# Antibody variants against a Cohaesibacter PepSY domain-containing protein

The antibody Fv covered a surface made mostly of β-strands, bordered by helices and loops, on a PepSY domain-containing protein from Cohaesibacter. All structures and binding changes were predicted computationally, and none was confirmed by measurement.

Target sequence: MKLRTNIYALCALVFLMDFFAYQTNSALAADCLSSQETRQAIEAGKAKHLSAIKAAAGKVVRGDVINVKLCQGEAGLVYQLVTLSRQGAVSRLSLDARSGKLLSKGGR

Starting Fv: VH: QVQLVQSGAEVKKPGASVKVSCKASGYNLDSYSMHWVRQAPGQGLEWMGYILSMFDTRKYNEKFKGKATMTSDTSASTAYMELSSLRSDDTAVYYCARNRWRSYLQLMYWGQGTTVTVSS VL: DIVMTQSPSTLSASVGDRVTITCKASQSISNLLAWYQQKPGKAPKLLISDASTLQSGVPSRFSGSGSGTEFTLTISSLQPDDFATYFCQQLRLLPLTFGQGTKLEIK

Here is the predicted structure of the unmutated complex.
């Protein structure tokens, strides 16, 4: 006479497993802003103007910027950039969006 | 999912201009460089350049400077390439293509191509 | 500019054959090379990145090798779906440059 209780316990476990699998299947995608959100963040003073960030990146690596996005970091917004030097070296830069300070530089 | 949809085929006379569009969906257009590649009939692929919309910057293959003009409209999520002073040897299929974030020069996503025919 | 030279320009082969396409760079590009497949009337499709890394969804009969100036694309057992034109592309420097293509035809 505990068939009804066992059914509910099994359904609860399946929901918990589905919920847990859903959370674990969530991509570790960077939480990055759209074009409109980027403009709004700049207008609100949460991120430097694009010209200032381009200049800050140029002080770290001379070359072309190939990709750029504004993303949510742990301590606020971060510009993430991919640059190509004239000698072919790739650099991935993270700049603090408010200050333009270099947070990290990676290569490949 | 990333998708690039180009404008339809164009037939033009020599001396005219054409503007090819590339509508992007599934990503933020201004975060990735948009590349343009041409393919003349029965021939190989030629890289024409890219536009990075967030910085409003462009890099052209020297072969196409003065011929091609790359622009974008971020609010419409659309990149454009205009070809001026068309000649018969501009007859080709023109592709837009997006690179990858980590493998920045690999052209992962391609539009279906736009055939431009220039005939007298 | 980095010149990419493919050989052969045309290759005739039968289903089941092992085929090899070669790409030569005019200067070292390390492993920075991609391979594309293009079928008539369609856009190119990325097959291999960084000389040897197979893209998701590409059959395992495709493989790439090489570094420096010489690279190969190999199809271990040719299938009907594999008859297409293949292009290499160097990934080291702008302007991006492609090989002239190899048309793989049914014998």
């Amino acid at each position: 006479m505990k068939l009804r209780t066992n059914i509910y316990a099994l359904c609860a476990l399946v929901f918990l497993m589905d919920f847990f699998a859903y959370q674990t299947n969530s991509a570790l995608a960077a939480d990055c802003l759209s074009s409109q959100e980027t403009r709004q963040a700049i207008e609100a003073g949460k991120a430097k103007h694009l010209s200032a960030i381009k200049a800050a990146a140029g002080k770290v690596v001379r070359g072309d910027v190939i990709n750029v996005k504004l993303c949510q970091g742990e301590a606020g917004l971060v510009y993430q950039l991919v640059t190509l030097s004239r000698q072919g070296a790739v650099s991935r830069l993270s700049l603090d969006a408010r200050s333009g300070k270099l947070l990290s530089k990676g290569g490949r | 999912q990333v998708q690039l949809v180009q404008s339809g085929a164009e037939v033009k006379k020599p001396g005219a201009s054409v503007k090819v569009s590339c509508k992007a969906s599934g990503y933020n257009l201004d975060s990735y460089s948009m590349h343009w590649v041409r393919q003349a009939p029965g021939q190989g692929l030629e890289w024409m350049g890219y536009i990075l919309s967030m910085f409003d910057t462009r890099k052209y293959n020297e072969k196409f400077k003065g011929k091609a003009t790359m622009t974008s409209d971020t609010s419409a999520s659309t990149a454009y390439m205009e070809l001026s002073s068309l000649r018969s040897d501009d007859t080709a299929v023109y592709y837009c293509a997006r690179n990858r974030w980590r493998s920045y020069l690999q052209l992962m996503y391609w539009g279906q191509g736009t055939t431009v025919t220039v005939s007298s | 500019d980095i010149v990419m030279t493919q050989s052969p320009s045309t290759l005739s082969a039968s289903v089941g054959d092992r085929v090899t396409i070669t790409c030569k760079a005019s200067q070292s590009i390390s492993n920075l090379l991609a391979w594309y497949q293009q079928k008539p009337g369609k856009a190119p499709k990325l097959l291999i990145s960084d000389a040897s890394t197979l893209q998701s969804g590409v059959p395992s009969r495709f493989s790439g090798s090489g570094s420096g100036t010489e690279f190969t694309l190999t199809i271990s057992s040719l299938q009907p779906d594999d008859f297409a034109t293949y292009f290499c592309q160097q990934l080291r420097l702008l302007p991006l440059t492609f090989g002239q293509g190899t048309k793989l035809e049914i014998k």

Numbering runs sequentially along each chain and follows no antibody scheme. Binder residues are marked HC (heavy chain) or LC (light chain), and unmarked residues belong to the target. Each candidate was built on, and compared with, the best design so far, called the baseline.

## 1. LC L94K

LC L94, in CDR-L3, rested against target L84. Per the model, lysine here probably impaired recognition severely. No reliable binding pose emerged, perhaps because a charged side chain suited this hydrophobic contact poorly.

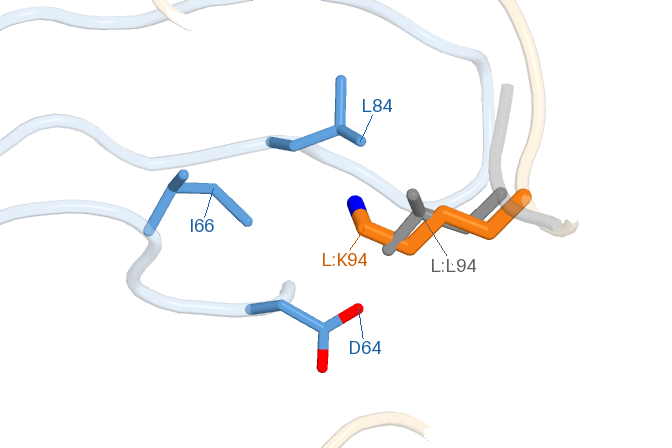
LC L94K laid onto the baseline pose near target D64, I66 and L84, with the old side chain gray, the new one orange and target residues blue. Only one of the repeated predictions is pictured each time, with dashes for its possible hydrogen bonds; the description keeps to bonds found in a majority of the models.

## 2. HC N99T, LC L94H

HC N99, in CDR-H3, hydrogen-bonded to target N67, while LC L94 contacted L84. The predicted affinity of the double mutant was heavily compromised. The complex could not be placed with confidence, and disruption of either contact could have been responsible.

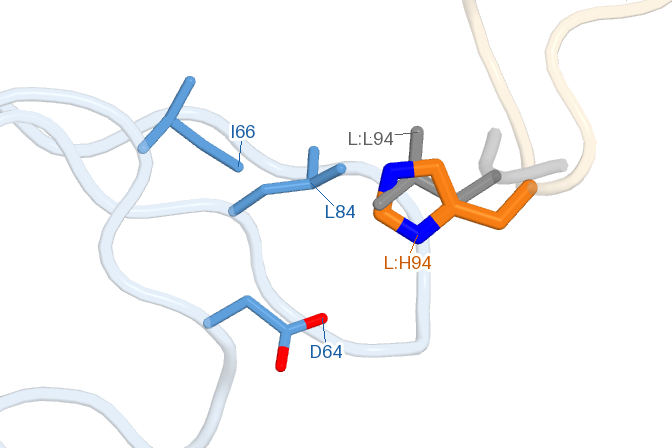
LC L94H laid onto the baseline pose, with target D64, I66 and L84.

## 3. HC D30L, HC M54G

HC D30, in CDR-H1, hydrogen-bonded to target S35, and HC M54, in CDR-H2, lay against L50 and V68. Versus the baseline, this variant was predicted to be the weaker binder. HC L30 only grazed S35 and V68, HC G54 scarcely reached L50, and HC L52 lost its packing against V68. Both the missing hydrogen bond and the thinner hydrophobic cover may have contributed.

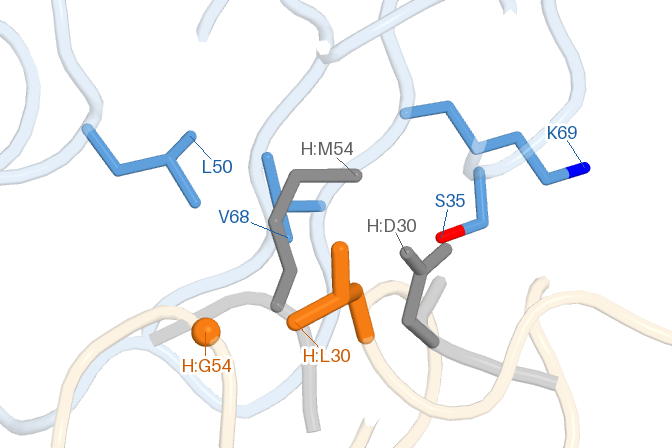
HC D30L and HC M54G, with target S35, L50, V68 and K69.

## 4. HC Y50R

HC Y50, in CDR-H2, leaned on target I66 and hydrogen-bonded to the V65 backbone. Swapped into the baseline, arginine greatly impaired modelled binding. No dependable pose remained, suggesting that a flexible cation could not replace the aromatic ring against this strand.

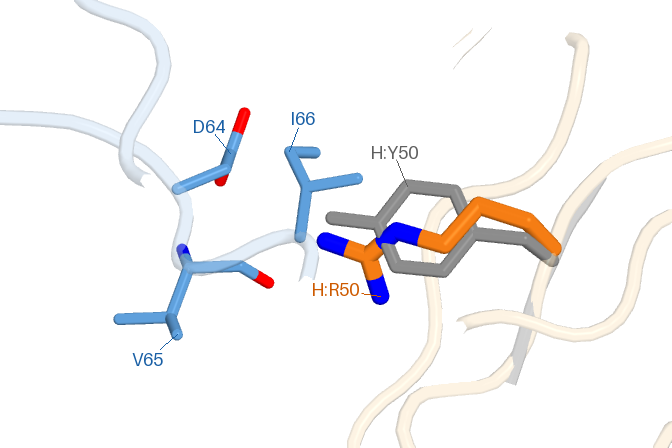
HC Y50R laid onto the baseline pose, with target D64, V65 and I66.

## 5. HC Y32H, HC F55M, HC R102W

HC Y32 (CDR-H1) touched target N67, HC F55 (CDR-H2) nestled among L50, K54, V65, V68 and L81, and HC R102 (CDR-H3) sat near the like-charged R92. Per the model, binding after these mutations moved sharply downward. The pose was too uncertain to assign a cause, although loss of the well-packed phenyl ring was a plausible one.

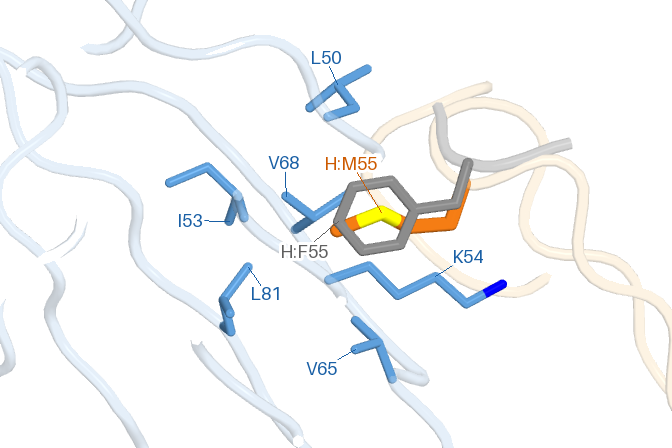
HC F55M, with target L50, I53, K54, V65, V68 and L81.

## 6. HC R102G, LC L91Y, LC L93I

HC R102 lay close to target R92. In CDR-L3, LC L91 had no persistent contact, and LC L93 brushed the R86–G88 loop. Per the model, the combination probably enhanced recognition greatly, and it became the baseline.

The HC G102 backbone hydrogen-bonded to N67 and R92, although hydrogen bonds from HC N28, HC S33 and HC R100 were lost. Neither new LC residue engaged the target steadily. Relief of charge repulsion and a closer backbone approach were likely explanations, but the glycine was not tested alone.

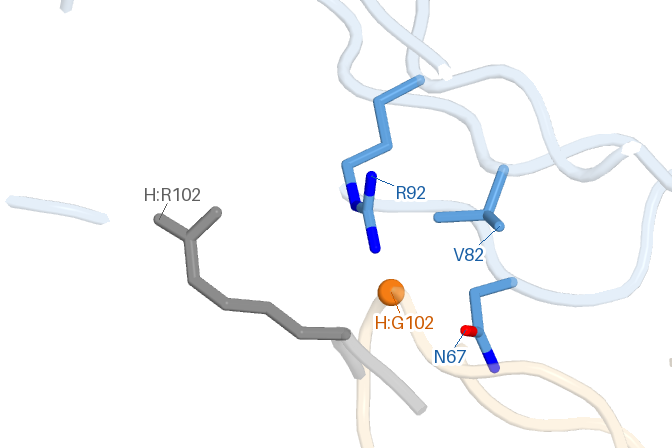
HC R102G, with target N67, V82 and R92.

## 7. HC F55I, LC L32Y, LC D50L

HC F55 occupied the hydrophobic patch around target L50 and V68, LC L32 (CDR-L1) skimmed G88, and LC D50 (CDR-L2) formed a salt bridge with R108. Predicted affinity for this candidate was severely compromised. The Fv adopted a different pose, with HC I55 against E37, A41 and K46, LC Y32 against A27 and L28, and LC L50 against L28. Removing an aromatic anchor and a salt bridge together may have destabilized the original arrangement.

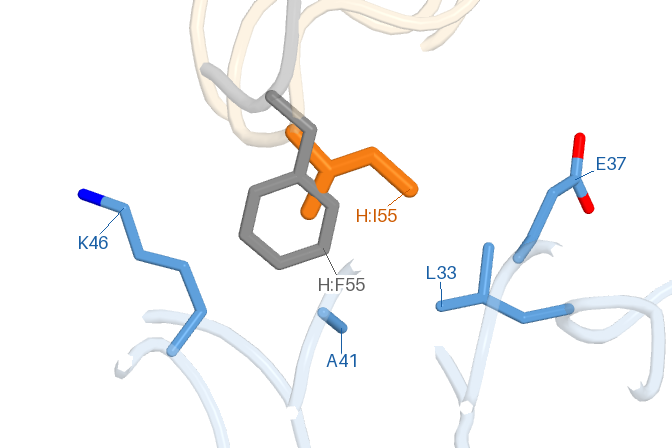
HC F55I, with the old binder laid onto the new pose beside target L33, E37, A41 and K46.

## 8. HC D30T, HC Y32K, HC W101Y

HC D30 hydrogen-bonded to target S35, HC Y32 lightly touched I66 and N67, and HC W101 (CDR-H3) spread across N67, V68, K69, Q80 and V82. Introduced into the baseline, these mutations strongly impaired computed binding. No trustworthy pose was obtained. Tyrosine may have been too small to cover the tryptophan's footprint, though the other mutations could also have mattered.

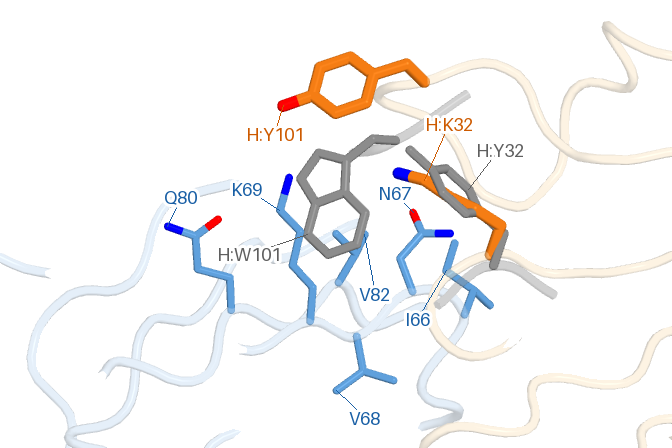
HC W101Y and HC Y32K laid onto the baseline pose, with target I66–K69, Q80 and V82.

## 9. HC N99S, HC W101Y

Both original residues engaged target N67, HC N99 by a hydrogen bond and HC W101 as part of its broad packing surface. Relative to the baseline, modelled binding fell steeply. The binding orientation was unresolved. This second setback involving HC W101Y was consistent with a need for the larger ring, but shortening HC N99 was an equally possible cause.

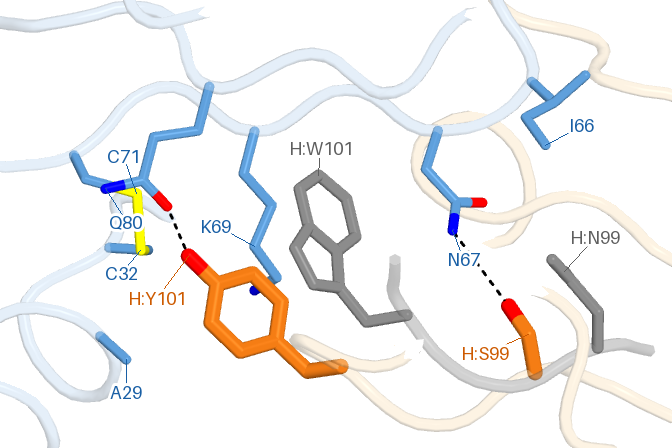
HC W101Y and HC N99S, with target residues including I66, N67, K69 and Q80.

## 10. HC S103D, HC Y104G

In CDR-H3, HC S103 grazed target I66, V82 and V90, while HC Y104 lay against A89, V90 and R108 and hydrogen-bonded to the R108 backbone. Per the model, the pair probably enhanced recognition, and both mutations were carried forward.

HC D103 made only light contact with R92 and R108, as did HC G104 with I66, V90 and R108. Elsewhere, LC R92 gained hydrogen bonds to the backbone of Q87 and G88. The acid plausibly complemented the two target arginines, and removing the ring may have let the neighboring loops settle.

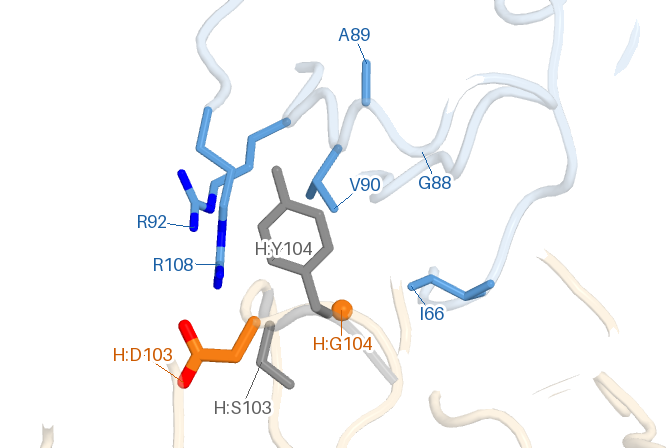
HC Y104G and HC S103D, with target I66, G88, A89, V90, R92 and R108.

## 11. HC S31L, HC N99V

HC S31, in CDR-H1, hydrogen-bonded to the target V68 backbone through both its main chain and its hydroxyl, and HC N99 bonded to N67. Expected affinity was greatly compromised. No convincing pose was found. Neither replacement side chain could form hydrogen bonds, which probably weakened the hold on this strand.

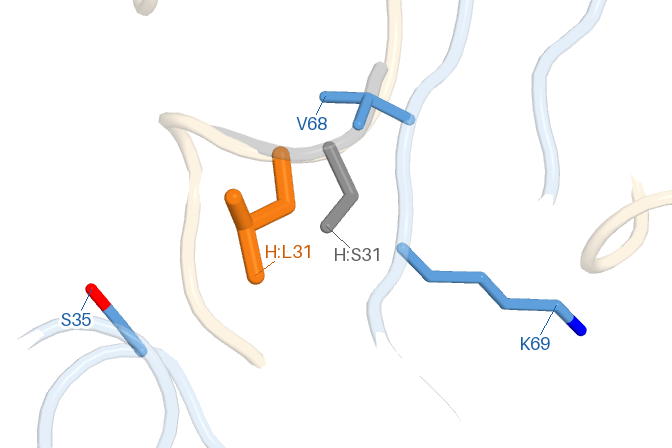
HC S31L, with target S35, V68 and K69.

## 12. LC I93S

LC I93 made only glancing contact with target R86. Versus the baseline, the serine variant was predicted to be about as good a binder, and it was not retained. Serine touched R86 just as lightly, suggesting that little depended on this side chain.

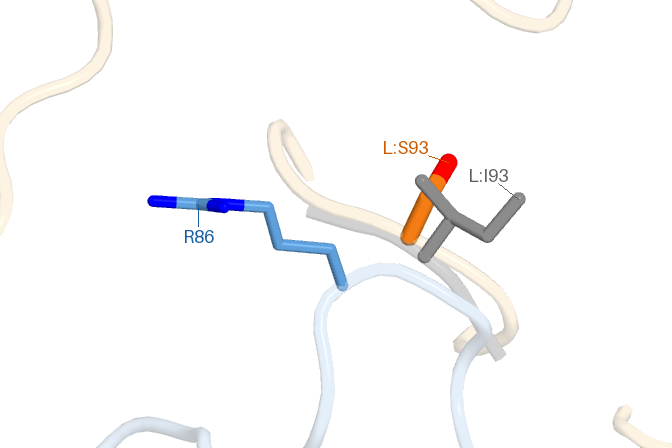
LC I93S, with target R86.

## 13. HC N28S

HC N28, in CDR-H1, hydrogen-bonded to the target L33 backbone. Swapped into the baseline, serine did not appreciably alter predicted binding, so asparagine stayed. HC S28 merely brushed S35, and HC K59 lost its packing against D64. The bond to L33 therefore appeared dispensable.

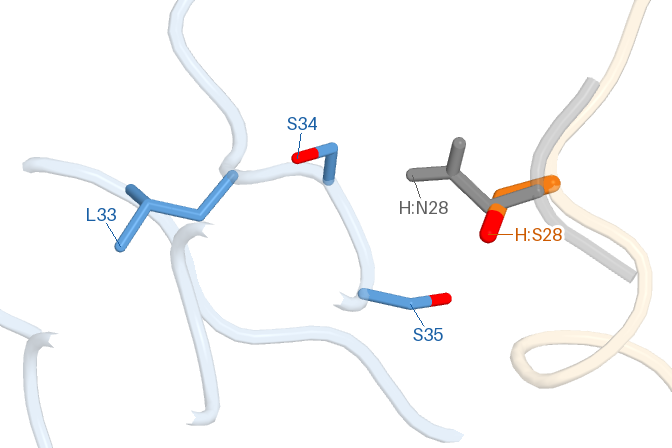
HC N28S, with target L33, S34 and S35.

## 14. HC S33T

HC S33, in CDR-H1, hydrogen-bonded to the target I66 backbone through both its main chain and its side chain. Per the model, binding moved upward with threonine, and this candidate became the baseline.

HC T33 kept the main-chain bond and traded the side-chain bond for packing against I66. The HC S31 backbone gained a hydrogen bond to N67, while LC R92 lost its bond to G88. The added methyl group probably improved the fit against isoleucine without disturbing the backbone pairing.

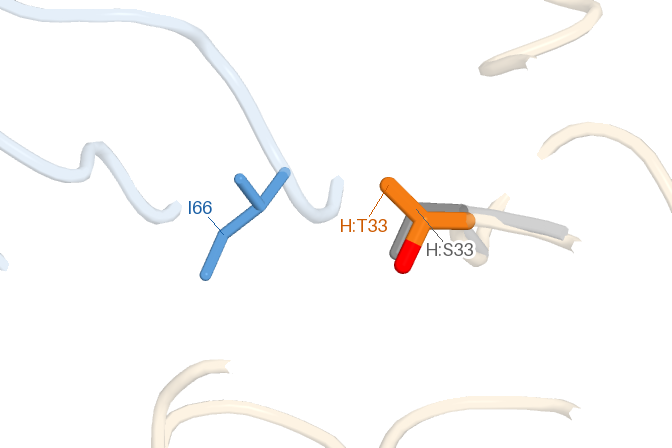
HC S33T, with target I66.

## 15. HC Y32N, HC K59T, LC D50W

HC Y32 skimmed target I66 and N67, HC K59 lay against D64 in a salt bridge, and LC D50 paired with R108. Per the model, these mutations probably impaired recognition severely. HC N32 remained a marginal contact, HC T59 disengaged, and LC W50 rested on V90 and R108. HC D103 also lost the salt bridge to R92 and the backbone hydrogen bond to R108 that it made in this baseline. The new packing apparently could not offset the lost charge pairs.

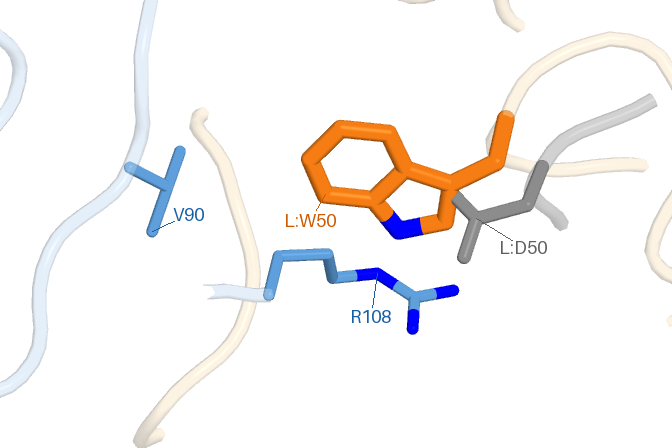
LC D50W, with target V90 and R108.

## 16. LC Y91E, LC R92P

LC Y91 just reached target R108, and LC R92 hydrogen-bonded to the Q87 backbone. Predicted affinity was essentially unaltered, and the baseline was kept. LC E91 formed a salt bridge with R108 and LC P92 sat against G88, while LC L32 and LC I93 gained packing against R108 and Q87, respectively. The contacts did not explain why these additions brought no benefit.

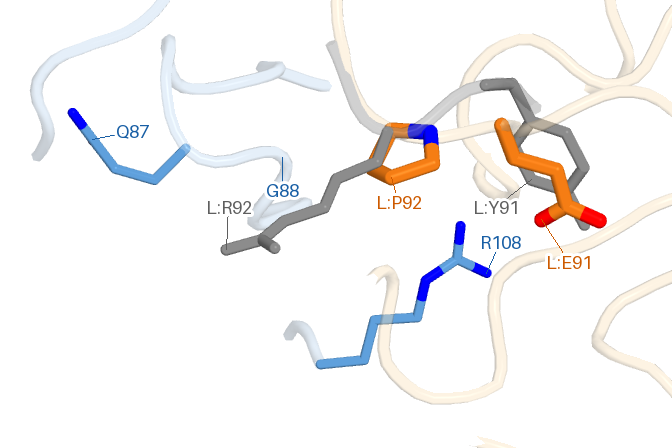
LC R92P and LC Y91E, with target Q87, G88 and R108.

## 17. LC I93L

LC I93 still only grazed target R86. Versus the baseline, the leucine variant was modelled as a roughly equal binder and was not adopted. LC L93 settled against Q87, but as with serine, the identity of this side chain seemed to matter little.

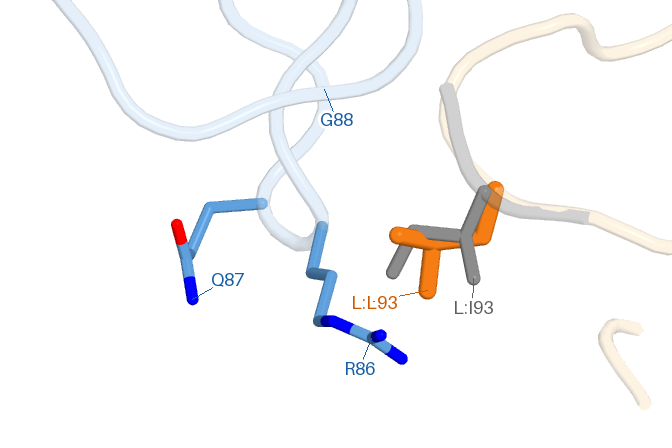
LC I93L, with target R86, Q87 and G88.

## The best design and what the predictions favored

Candidate 14 ranked highest and was predicted to bind far better than the starting Fv. It carried HC S33T, HC R102G, HC S103D, HC Y104G, LC L91Y and LC L93I.

Final Fv: VH: QVQLVQSGAEVKKPGASVKVSCKASGYNLDSYTMHWVRQAPGQGLEWMGYILSMFDTRKYNEKFKGKATMTSDTSASTAYMELSSLRSDDTAVYYCARNRWGDGLQLMYWGQGTTVTVSS VL: DIVMTQSPSTLSASVGDRVTITCKASQSISNLLAWYQQKPGKAPKLLISDASTLQSGVPSRFSGSGSGTEFTLTISSLQPDDFATYFCQQYRILPLTFGQGTKLEIK

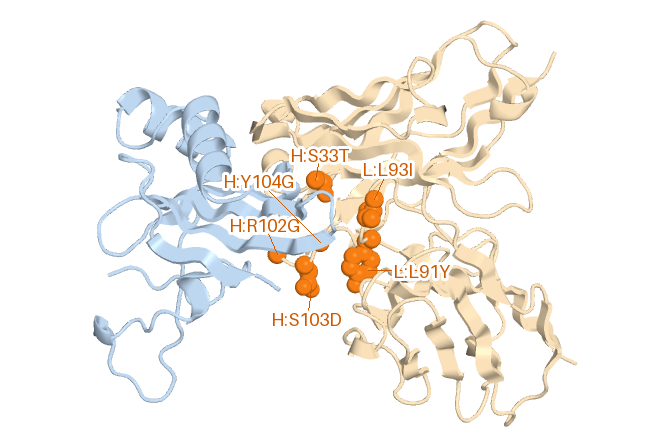
The whole final complex, with the target pale blue, the binder pale orange and side chains that differ from the start as orange spheres.

The predictions favored a binder that hydrogen-bonded along target I66–V68, using small polar side chains at HC 31 and HC 33 and asparagine at HC 99. At HC 33, threonine outperformed serine in a direct comparison. Large hydrophobic residues flanked these bonds: HC L52, HC M54 and HC F55 covered the patch around L50, V65 and V68, and HC W101 reached across to Q80 and V82. Evidence for most of these positions came from modelled contacts and combined mutations.

The predictions also favored complementary charges, with lysine at HC 59 facing target D64 and aspartates at HC 103 and LC 50 facing the basic patch of R92 and R108. Glycines at HC 102 and HC 104 suited that region in the combinations tested. HC 28 and LC 91–93 tolerated substitution.

The clearest changes to avoid were arginine in place of HC Y50 and lysine in place of LC L94, each of which alone sharply reduced predicted binding in the starting design. The combined mutations also argued against shrinking the hydrophobic anchors, removing hydrogen bonds to the central strand, breaking the salt bridges, or keeping a positive charge beside target R92.